# An antibody against the helices and tail of an XRE family regulator

This site asks one binder to handle two kinds of surface: helices where positive and negative charges lie close together, and a C-terminal tail rich in glycine and proline that offers much of its grip through the backbone. The target is an XRE family transcriptional regulator from Conexibacter, and the binder is an antibody Fv. All structures and outcomes here are computed, and none is measured.

Target sequence: MFVSNGRTPPSPLARTIRQLRRDRELSQEALANAAGVHPKHLSEIERGNKDPRASTVARLADALGVSIGELYGQPGGDEPGASG

Starting design: VH: EVQLVQSGAEVKKPGESLKISCKGSGYTFTSFYIGWVRQMPGKGLEWMGIISPKFGITRYSPSFQGQVTISADKSITTAYLQWSSLKASDTAMYYCAKQVNRSAMDYWGQGTLVTVSS VL: DIVMTQTPLSSPVTLGQPASISCRSSQSLQLLFGRNELSWLQQRPGQPPRLLIYDASNRFSGVPDRFSGSGAGTDFTLKISRVEAEDVGVYYCMQNLKEPFTFGGGTKVEIK

Computed backbone of the complex, before any changes:
Amino acid sequence: MFVSNGRTPPSPLARTIRQLRRDRELSQEALANAAGVHPKHLSEIERGNKDPRASTVARLADALGVSIGELYGQPGGDEPGASG
Amino acid sequence: EVQLVQSGAEVKKPGESLKISCKGSGYTFTSFYIGWVRQMPGKGLEWMGIISPKFGITRYSPSFQGQVTISADKSITTAYLQWSSLKASDTAMYYCAKQVNRSAMDYWGQGTLVTVSS
Amino acid sequence: DIVMTQTPLSSPVTLGQPASISCRSSQSLQLLFGRNELSWLQQRPGQPPRLLIYDASNRFSGVPDRFSGSGAGTDFTLKISRVEAEDVGVYYCMQNLKEPFTFGGGTKVEIK
């Protein structure tokens, strides 16, 4: 994650969240509600204006139906049959 | 071994309330979704909705929004499906299923047959 | 809503012969990194559904290797290389891309 003196380009995380949200045809409000996050906070995350906390990233991954690793461009996470 | 055990069959009259249960064991209940599926007699499968037990966040199919309530009690690893006023058209088999990251439903309960008739 | 169309509605097969079931979606089921949000379920008579295939082609744990899934985008196929008596039942495809999640109408496999 790269941050400079001012506004930075959206991180890969921010772009992946937006892409998955759009792929699932969710509004920012719908995703925020599904993840238990304030819509303004999600908007700021998607624009790269805030670094989300780990708990927020976990909530968004859960609501988008992917692992945290997949939000960062990595394969992995739980597969069918997982128990823990 | 992952198990989802549902409450027993129900025979009800129109207008009565009902709450059926789905108890998960053999896995970390709060790490996975529970989905509910209806199968009307002799018919296919219909997705009703899903709950994240960790956050208590539910989402419903539009066909079932306002018709049922999905909930969970994570302290007893149990999800619920509830009607405030049953109709004869609610007669069906109801399944719960464990769902990983909103993907495939990997383990299913045995089903709860609900019969609503006057 | 994404419509899932299964063919055939019924597939009577001779024991030991192959069976092939088609599922077509009204829109692409492809997600991030080319993953397809498509699963196959088996419902034996009087039993709950069980998972056979996830992500279009991945066999679930404990499913015999005579079951295989293929396809991408909008066209998917479940194959049983040699049908056994225990394979009698109704098979459903299911999409998990977009809520509401939807199922195909089912394909009944039976021994003739």
């Amino acid at each position: 994650m790269f941050v400079s003196n001012g506004r930075t380009p959206p991180s890969p995380l921010a772009r992946t969240i937006r892409q998955l949200r759009r792929d699932r045809e969710l509004s920012q409000e719908a995703l925020a509600n599904a993840a238990g996050v304030h819509p303004k906070h999600l908007s700021e995350i998607e624009r790269g204006n805030k670094d989300p906390r780990a708990s927020t990233v976990a909530r968004l991954a859960d609501a988008l139906g992917v692992s945290i690793g997949e939000l960062y461009g990595q394969p992995g996470g739980d597969e069918p049959g997982a128990s823990g | 071994e992952v198990q989802l055990v549902q409450s027993g069959a129900e025979v009800k009259k129109p207008g009565e309330s009902l709450k059926i249960s789905c108890k998960g064991s053999g896995y970390t209940f709060t790490s996975f979704y529970i989905g509910w599926v209806r199968q009307m007699p002799g018919k296919g499968l219909e997705w009703m909705g899903i709950i994240s037990p960790k956050f208590g966040i539910t989402r419903y199919s539009p066909s079932f929004q306002g018709q049922v309530t999905i909930s969970a009690d994570k302290s007893i690893t149990t999800a619920y499906l509830q009607w405030s006023s049953l109709k004869a058209s609610d007669t069906a088999m109801y399944y719960c299923a464990k769902q990983v990251n909103r993907s495939a439903m990997d383990y299913w309960g045995q089903g709860t047959l609900v019969t609503v008739s006057s | 809503d994404i419509v899932m169309t299964q063919t055939p509605l019924s597939s009577p097969v001779t024991l030991g012969q192959p069976a092939s079931i088609s599922c077509r979606s009204s829109q692409s089921l492809q997600l991030l990194f080319g993953r397809n949000e498509l699963s196959w379920l088996q419902q034996r008579p009087g039993q709950p559904p069980r998972l056979l295939i996830y992500d279009a082609s991945n066999r679930f744990s404990g499913v015999p290797d005579r079951f295989s899934g293929s396809g991408a985008g909008t066209d998917f196929t479940l194959k049983i290389s040699r049908v056994e008596a225990e394979d009698v039942g109704v098979y459903y495809c299911m999409q998990n891309l977009k809520e509401p999640f939807t199922f195909g109408g089912g394909t009944k496999v039976e021994i003739k």

HC and LC mark the binder's heavy and light chains, each numbered sequentially rather than by an antibody scheme. Residues without a chain label belong to the target.

## The light chain around Asp23 and Arg24

The first step is LC Leu97Lys in CDR-L3, where the leucine hydrogen-bonds to Arg24 through its backbone. Predicted affinity is about the same, so the starting design stays. Lysine makes the same bond, which presumably depends little on the side chain.

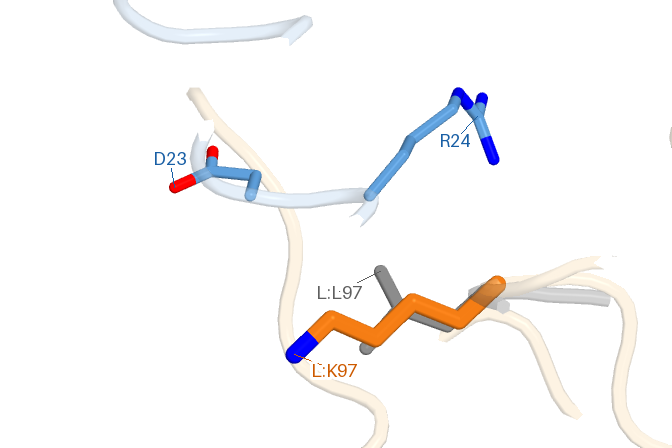
LC Leu97Lys beside Asp23 and Arg24, with the old side chain in gray, the new one in orange and target residues in blue. The close-ups each come from a single predicted structure, whose polar contacts are dashed; a bond that most other predictions lack is treated as absent in the text.

Next comes LC Leu31Pro + LC Tyr54Leu. The CDR-L1 leucine rests against helical Leu20 and Asp23, while the framework tyrosine hydrogen-bonds to Glu79 and covers Pro80 in the tail. The pair is predicted to bind worse and is dropped. No reliable pose emerges. Proline may distort the loop, and leucine lacks the tyrosine's hydroxyl, but the effects cannot be separated.

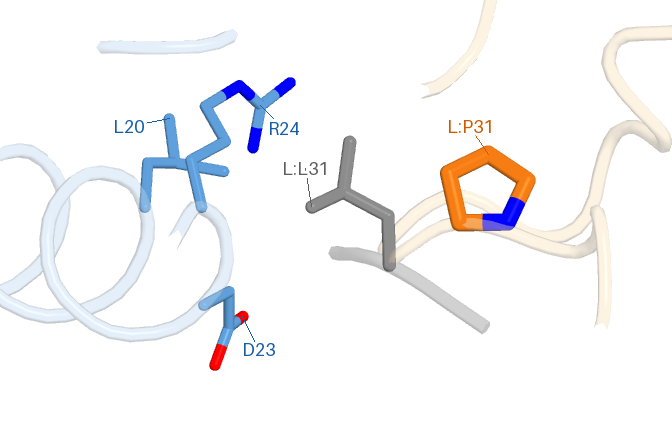
LC Leu31Pro with Leu20, Asp23 and Arg24.

LC Leu97Tyr puts a ring at the position whose backbone bonds to Arg24. It comes out about level in the prediction and is not kept. Tyrosine preserves the bond and reaches Asp23, but other contacts go, including LC Leu31 with Asp23 and LC Asn96 with Arg24. Gains and losses may cancel.

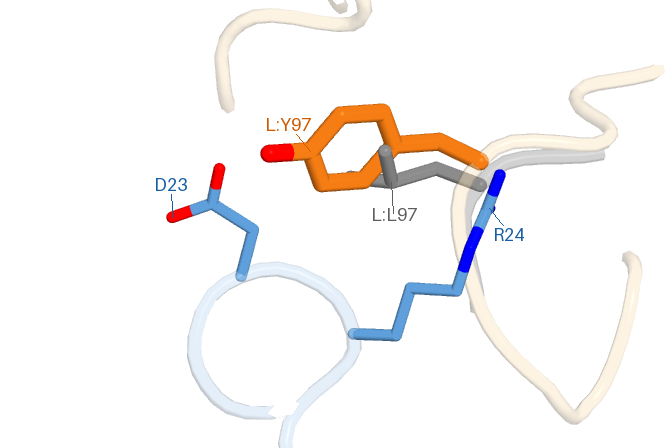
LC Leu97Tyr next to Asp23 and Arg24.

## CDR-H3 and the turn at Gly65

In HC Thr28Asn + HC Arg102Tyr, the outgoing CDR-H1 threonine pairs backbone to backbone with Ser83 and touches Gly84. The CDR-H3 arginine bonds to the Ala63 backbone and lies against Ala63 and Gly65, close to the positive Arg24. Predicted affinity rises, and this becomes the best design so far.

HC Asn28 repeats the threonine's contacts. HC Tyr102 lies against Arg24 and Gly65, and neighbouring HC Asn101 gains bonds to the backbone of Asp62 and Ala63. Relief of charge repulsion is a plausible reason, although neither replacement is tested alone.

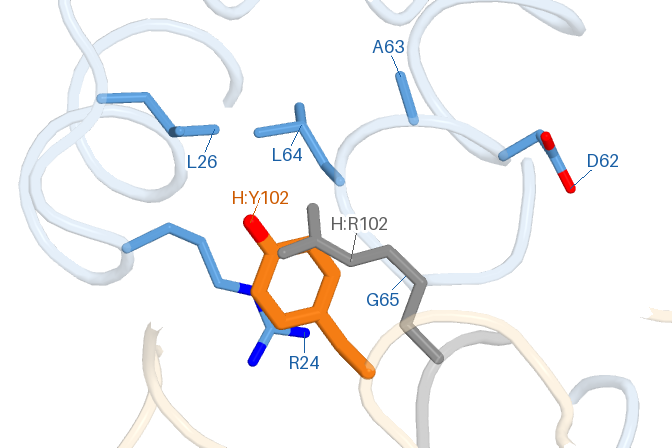
HC Arg102Tyr among Arg24, Leu26 and the stretch from Asp62 to Gly65.

On that background comes HC Asn101Asp + LC Arg35Lys. The asparagine makes the bonds just described. The CDR-L1 arginine sits near Arg24, bonds to the Gly65 backbone and forms a salt bridge with Glu70. This variant comes out behind in the prediction and is set aside.

LC Lys35 keeps the bridge but not the Gly65 bond. HC Asp101 touches Gly65 and Val66 and brings a negative charge near Glu70. That repulsion may contribute, as may the loss of an amide able to donate hydrogen bonds.

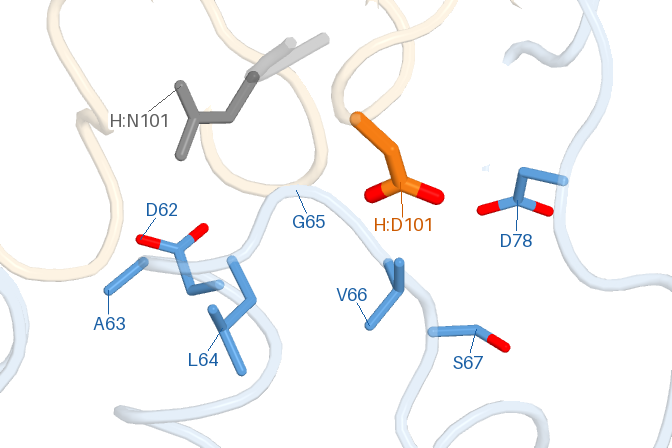
HC Asn101Asp with Asp78 and the stretch from Asp62 to Ser67.

HC Tyr102Glu + LC Leu31Trp changes the ring that meets Arg24 and Gly65, along with the leucine now touching Leu20, Asp23 and Arg24. Predicted affinity falls steeply, and both are discarded. There is no dependable pose to inspect. Glutamate might seem a natural partner for Arg24, but burying it near backbone carbonyls could be costly, and tryptophan may be too bulky against the helix.

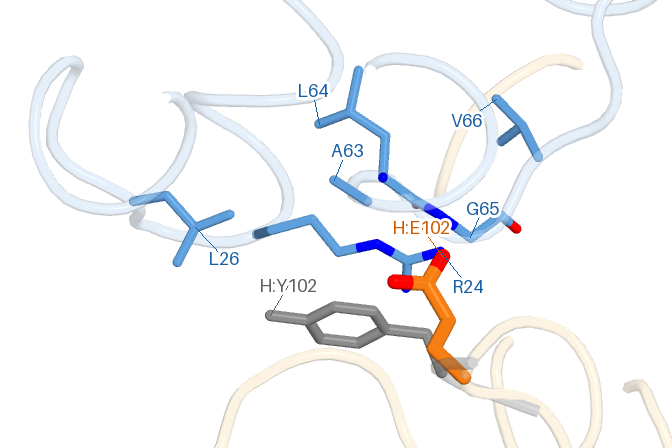
HC Tyr102Glu laid onto the earlier design's pose, with Arg24, Leu26 and Ala63 through Val66.

## The end of the tail and the Glu25 edge

The following step is HC Lys98Arg + LC Leu97Lys. The lysine at the base of CDR-H3 bonds to the Ala82 backbone, and the leucine's backbone bonds to Arg24. The prediction hardly moves, so neither is carried forward. Both bonds survive, which probably explains the tie. LC Lys97 also touches Asp23, while LC Tyr54 loses its bond to Glu79.

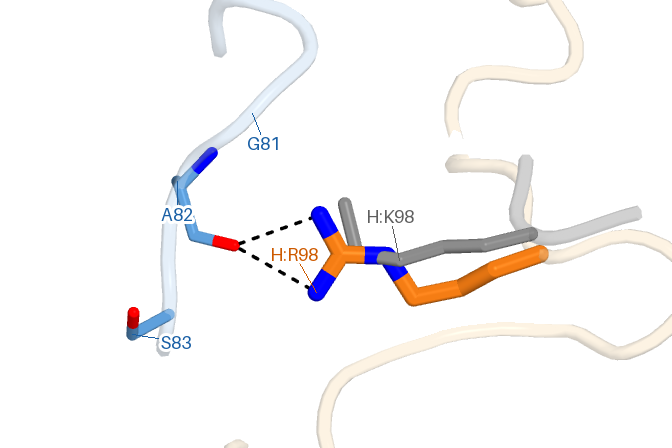
HC Lys98Arg alongside Gly81, Ala82 and Ser83.

HC Asn28Ile places a branched hydrocarbon where asparagine pairs with the Ser83 backbone and touches Gly84. Predicted affinity is essentially unchanged, and asparagine stays. Isoleucine makes the same contacts, suggesting that the main chain does the work here.

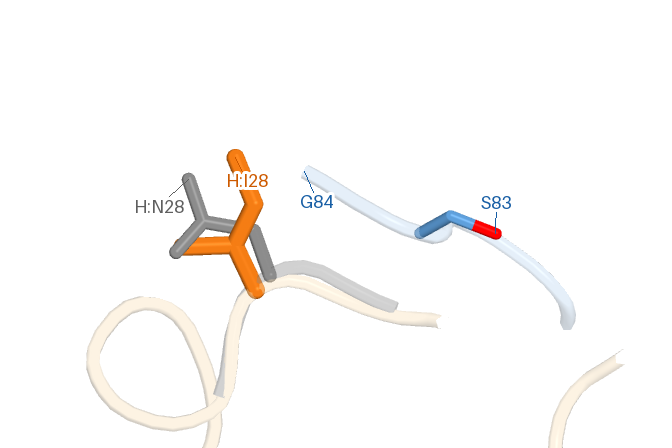
HC Asn28Ile with Ser83 and Gly84.

HC Asn28Gln + LC Lys98Phe varies that tail contact again and replaces the CDR-L3 lysine that lies against Glu25 in a salt bridge. The variant is predicted to bind far worse and is dropped. It cannot be placed on the target with confidence. Since HC position 28 accepts other side chains, the likelier cause is that phenylalanine cannot pair with Glu25, though this step does not isolate it.

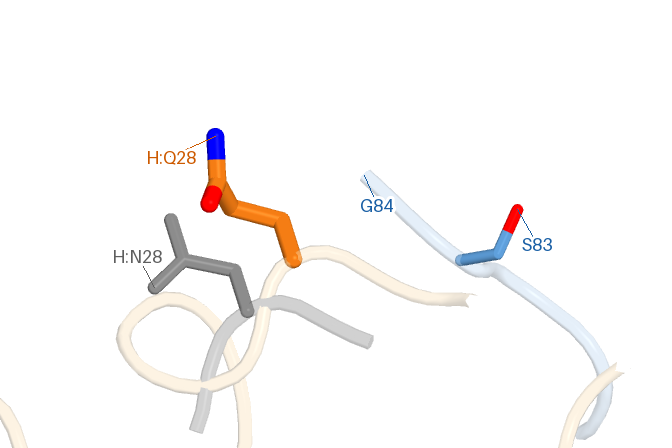
HC Asn28Gln beside Ser83 and Gly84.

## The heavy chain around Asp62

HC Phe55Tyr adds a hydroxyl to the CDR-H2 ring that leans on the target's Arg59. The two designs are about even in the prediction, so phenylalanine remains. Tyrosine leans on the same residue, and its hydroxyl appears to find no partner on the target.

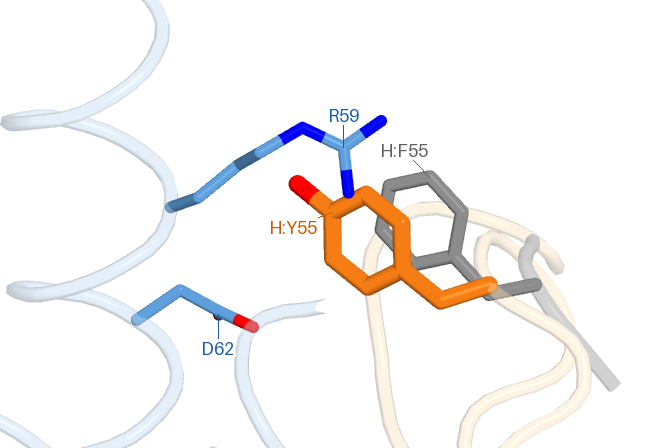
HC Phe55Tyr with the target's Arg59 and Asp62.

HC Ile57Thr + LC Leu97Lys alters a CDR-H2 isoleucine that only grazes Asn33 and Ala34, plus the leucine bonded through its backbone to Arg24. The pair comes out ahead in the prediction and becomes the best design so far.

HC Thr57 brushes Ala34 and Asp62, and LC Lys97 keeps the bond while touching Asp23. HC Tyr33 gains a bond to the Asp62 backbone as HC Asn101 loses its bonds there and at Ala63. The lysine was neutral earlier, which points to the threonine or the combination. A small polar residue may suit this loosely contacted edge, but the contacts offer no clear explanation.

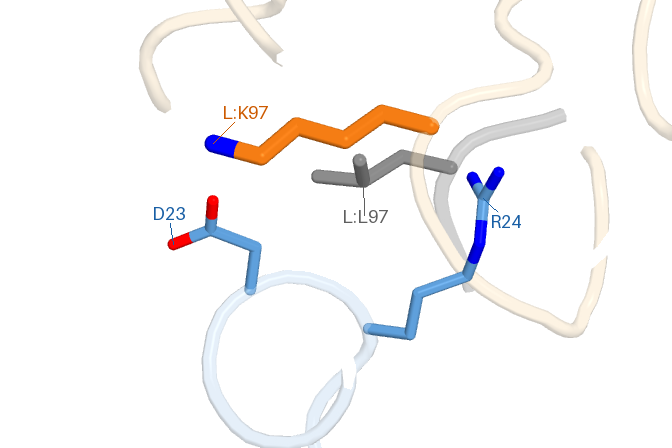
LC Leu97Lys near Asp23 and Arg24.

With both carried forward, HC Tyr33His changes the CDR-H1 ring that bonds to the Asp62 backbone and lies against Asp62 and Gly65. The result is predicted to bind better and takes over as the best design so far. Histidine stays against Asp62 and hydrogen-bonds to its side chain, giving up Gly65. This replacement is made alone, so the gain belongs to it, perhaps because the shorter ring positions its donor better for the carboxylate.

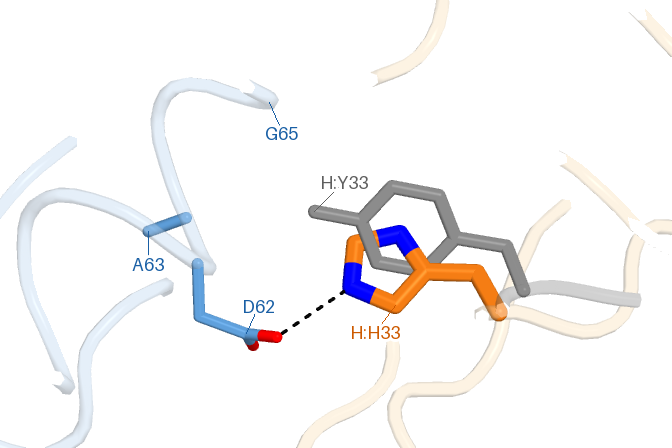
HC Tyr33His with Asp62, Ala63 and Gly65.

## Between the helices and the tail

HC Phe32Leu + HC Phe55Leu exchanges two aromatic rings. The first, in CDR-H1, contacts Asp78 and Ala82 through Gly84, and the second covers the target's Ala58, Arg59 and Asp62. Predicted affinity falls, and the rings stay.

The pose shifts, leaving HC Leu32 just brushing Ala82 and HC Leu55 just brushing Ala34. HC His33 and HC Ser52 lose their bonds to Asp62. A broad, flat side chain seems to matter at one or both positions.

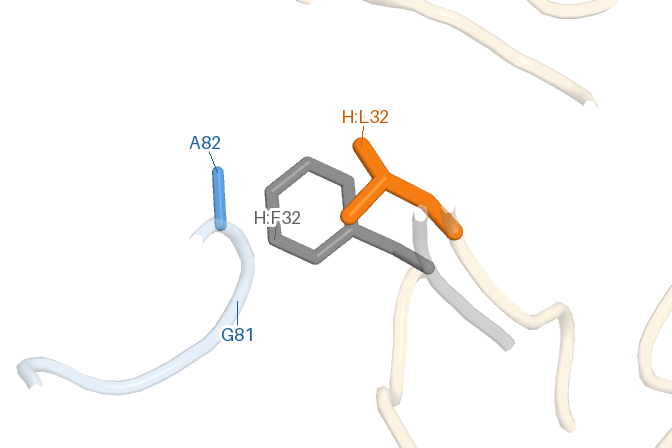
HC Phe32Leu near Gly81 and Ala82, with the old binder laid onto the new pose.

In HC Tyr27Ser + HC Arg59Leu, the CDR-H1 tyrosine rests on Ser83, and the CDR-H2 arginine touches Ala34 and bonds to the Ala63 backbone. This pair comes out behind in the prediction and is not kept. Neither new residue holds a stable contact, the binder shifts, and HC Asn28 lets go of Ser83 and Gly84. Either shortened side chain could be responsible.

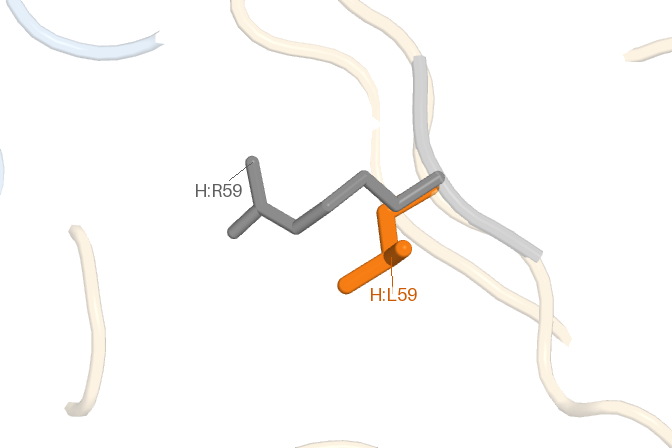
HC Arg59Leu with the old binder laid onto the new pose and no target residue close enough to draw.

HC Arg59Leu + HC Val100Lys combines the same replacement at Ala34 and Ala63 with one in CDR-H3, where valine nestles against Asp78, Glu79 and Pro80. It is predicted to bind worse and is set aside. HC Leu59 again finds no lasting partner, and HC Lys100 trades the tail contacts for a salt bridge with Asp62. That bridge apparently does not repay the losses. Suspicion falls on the replacement shared with the previous step, but it is never tested alone.

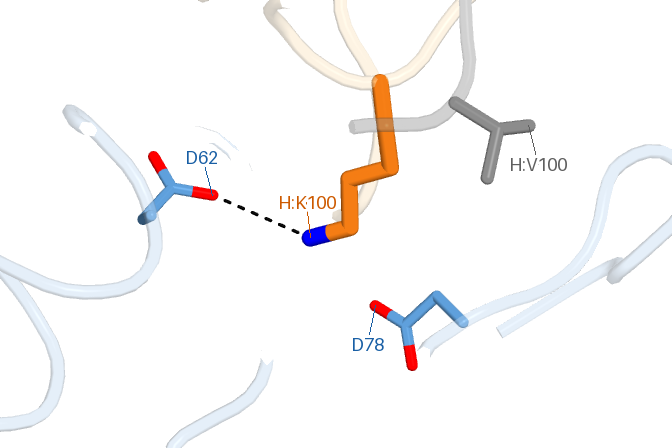
HC Val100Lys with Asp62 and Asp78, the old binder laid onto the new pose.

HC Lys98Arg, now by itself, revisits the lysine bonded to the Ala82 backbone. Predicted affinity holds about steady, and lysine is retained. Arginine makes the same bond, so either donor seems to serve.

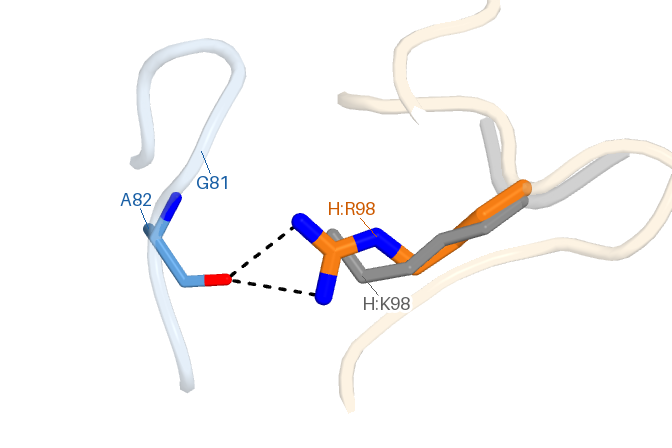
HC Lys98Arg beside Gly81 and Ala82.

## The whole interface

The best design overall carries HC Thr28Asn + HC Tyr33His + HC Ile57Thr + HC Arg102Tyr + LC Leu97Lys. It is predicted to bind far better than the start, with moderate confidence in the modelled interface.

Final design: VH: EVQLVQSGAEVKKPGESLKISCKGSGYNFTSFHIGWVRQMPGKGLEWMGIISPKFGTTRYSPSFQGQVTISADKSITTAYLQWSSLKASDTAMYYCAKQVNYSAMDYWGQGTLVTVSS VL: DIVMTQTPLSSPVTLGQPASISCRSSQSLQLLFGRNELSWLQQRPGQPPRLLIYDASNRFSGVPDRFSGSGAGTDFTLKISRVEAEDVGVYYCMQNKKEPFTFGGGTKVEIK

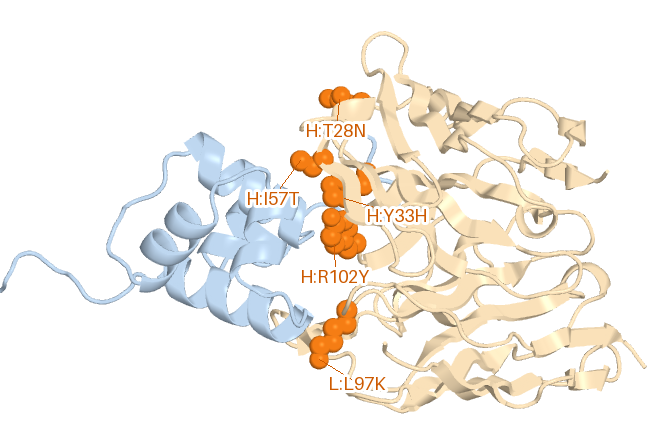
The final complex, with the target in pale blue, the binder in pale orange and side chains that differ from the start as orange spheres.

Around Asp62 and Gly65, the predictions favor a compact hydrogen-bonding histidine at HC 33, the only gain traced to a single replacement. Paired changes also support a neutral amide at HC 101, an uncharged aromatic at HC 102 and a small polar residue at HC 57.

With the same caution, they favor aromatic rings at HC 27, HC 32 and LC 54 along the tail, together with valine at HC 100. The helical face appears to suit a ring at HC 55, arginine at HC 59 and leucine at LC 31, while LC Lys98 and LC Arg35 supply positive partners for Glu25 and Glu70. HC 28 and LC 97 bond through their backbones and allow more variety, and HC 98 accepts lysine or arginine.

The predictions argue against charge at HC 101 or HC 102, proline or great bulk at LC 31, removing Glu25's partner, and trimming the rings and the arginine that appear to hold the pose.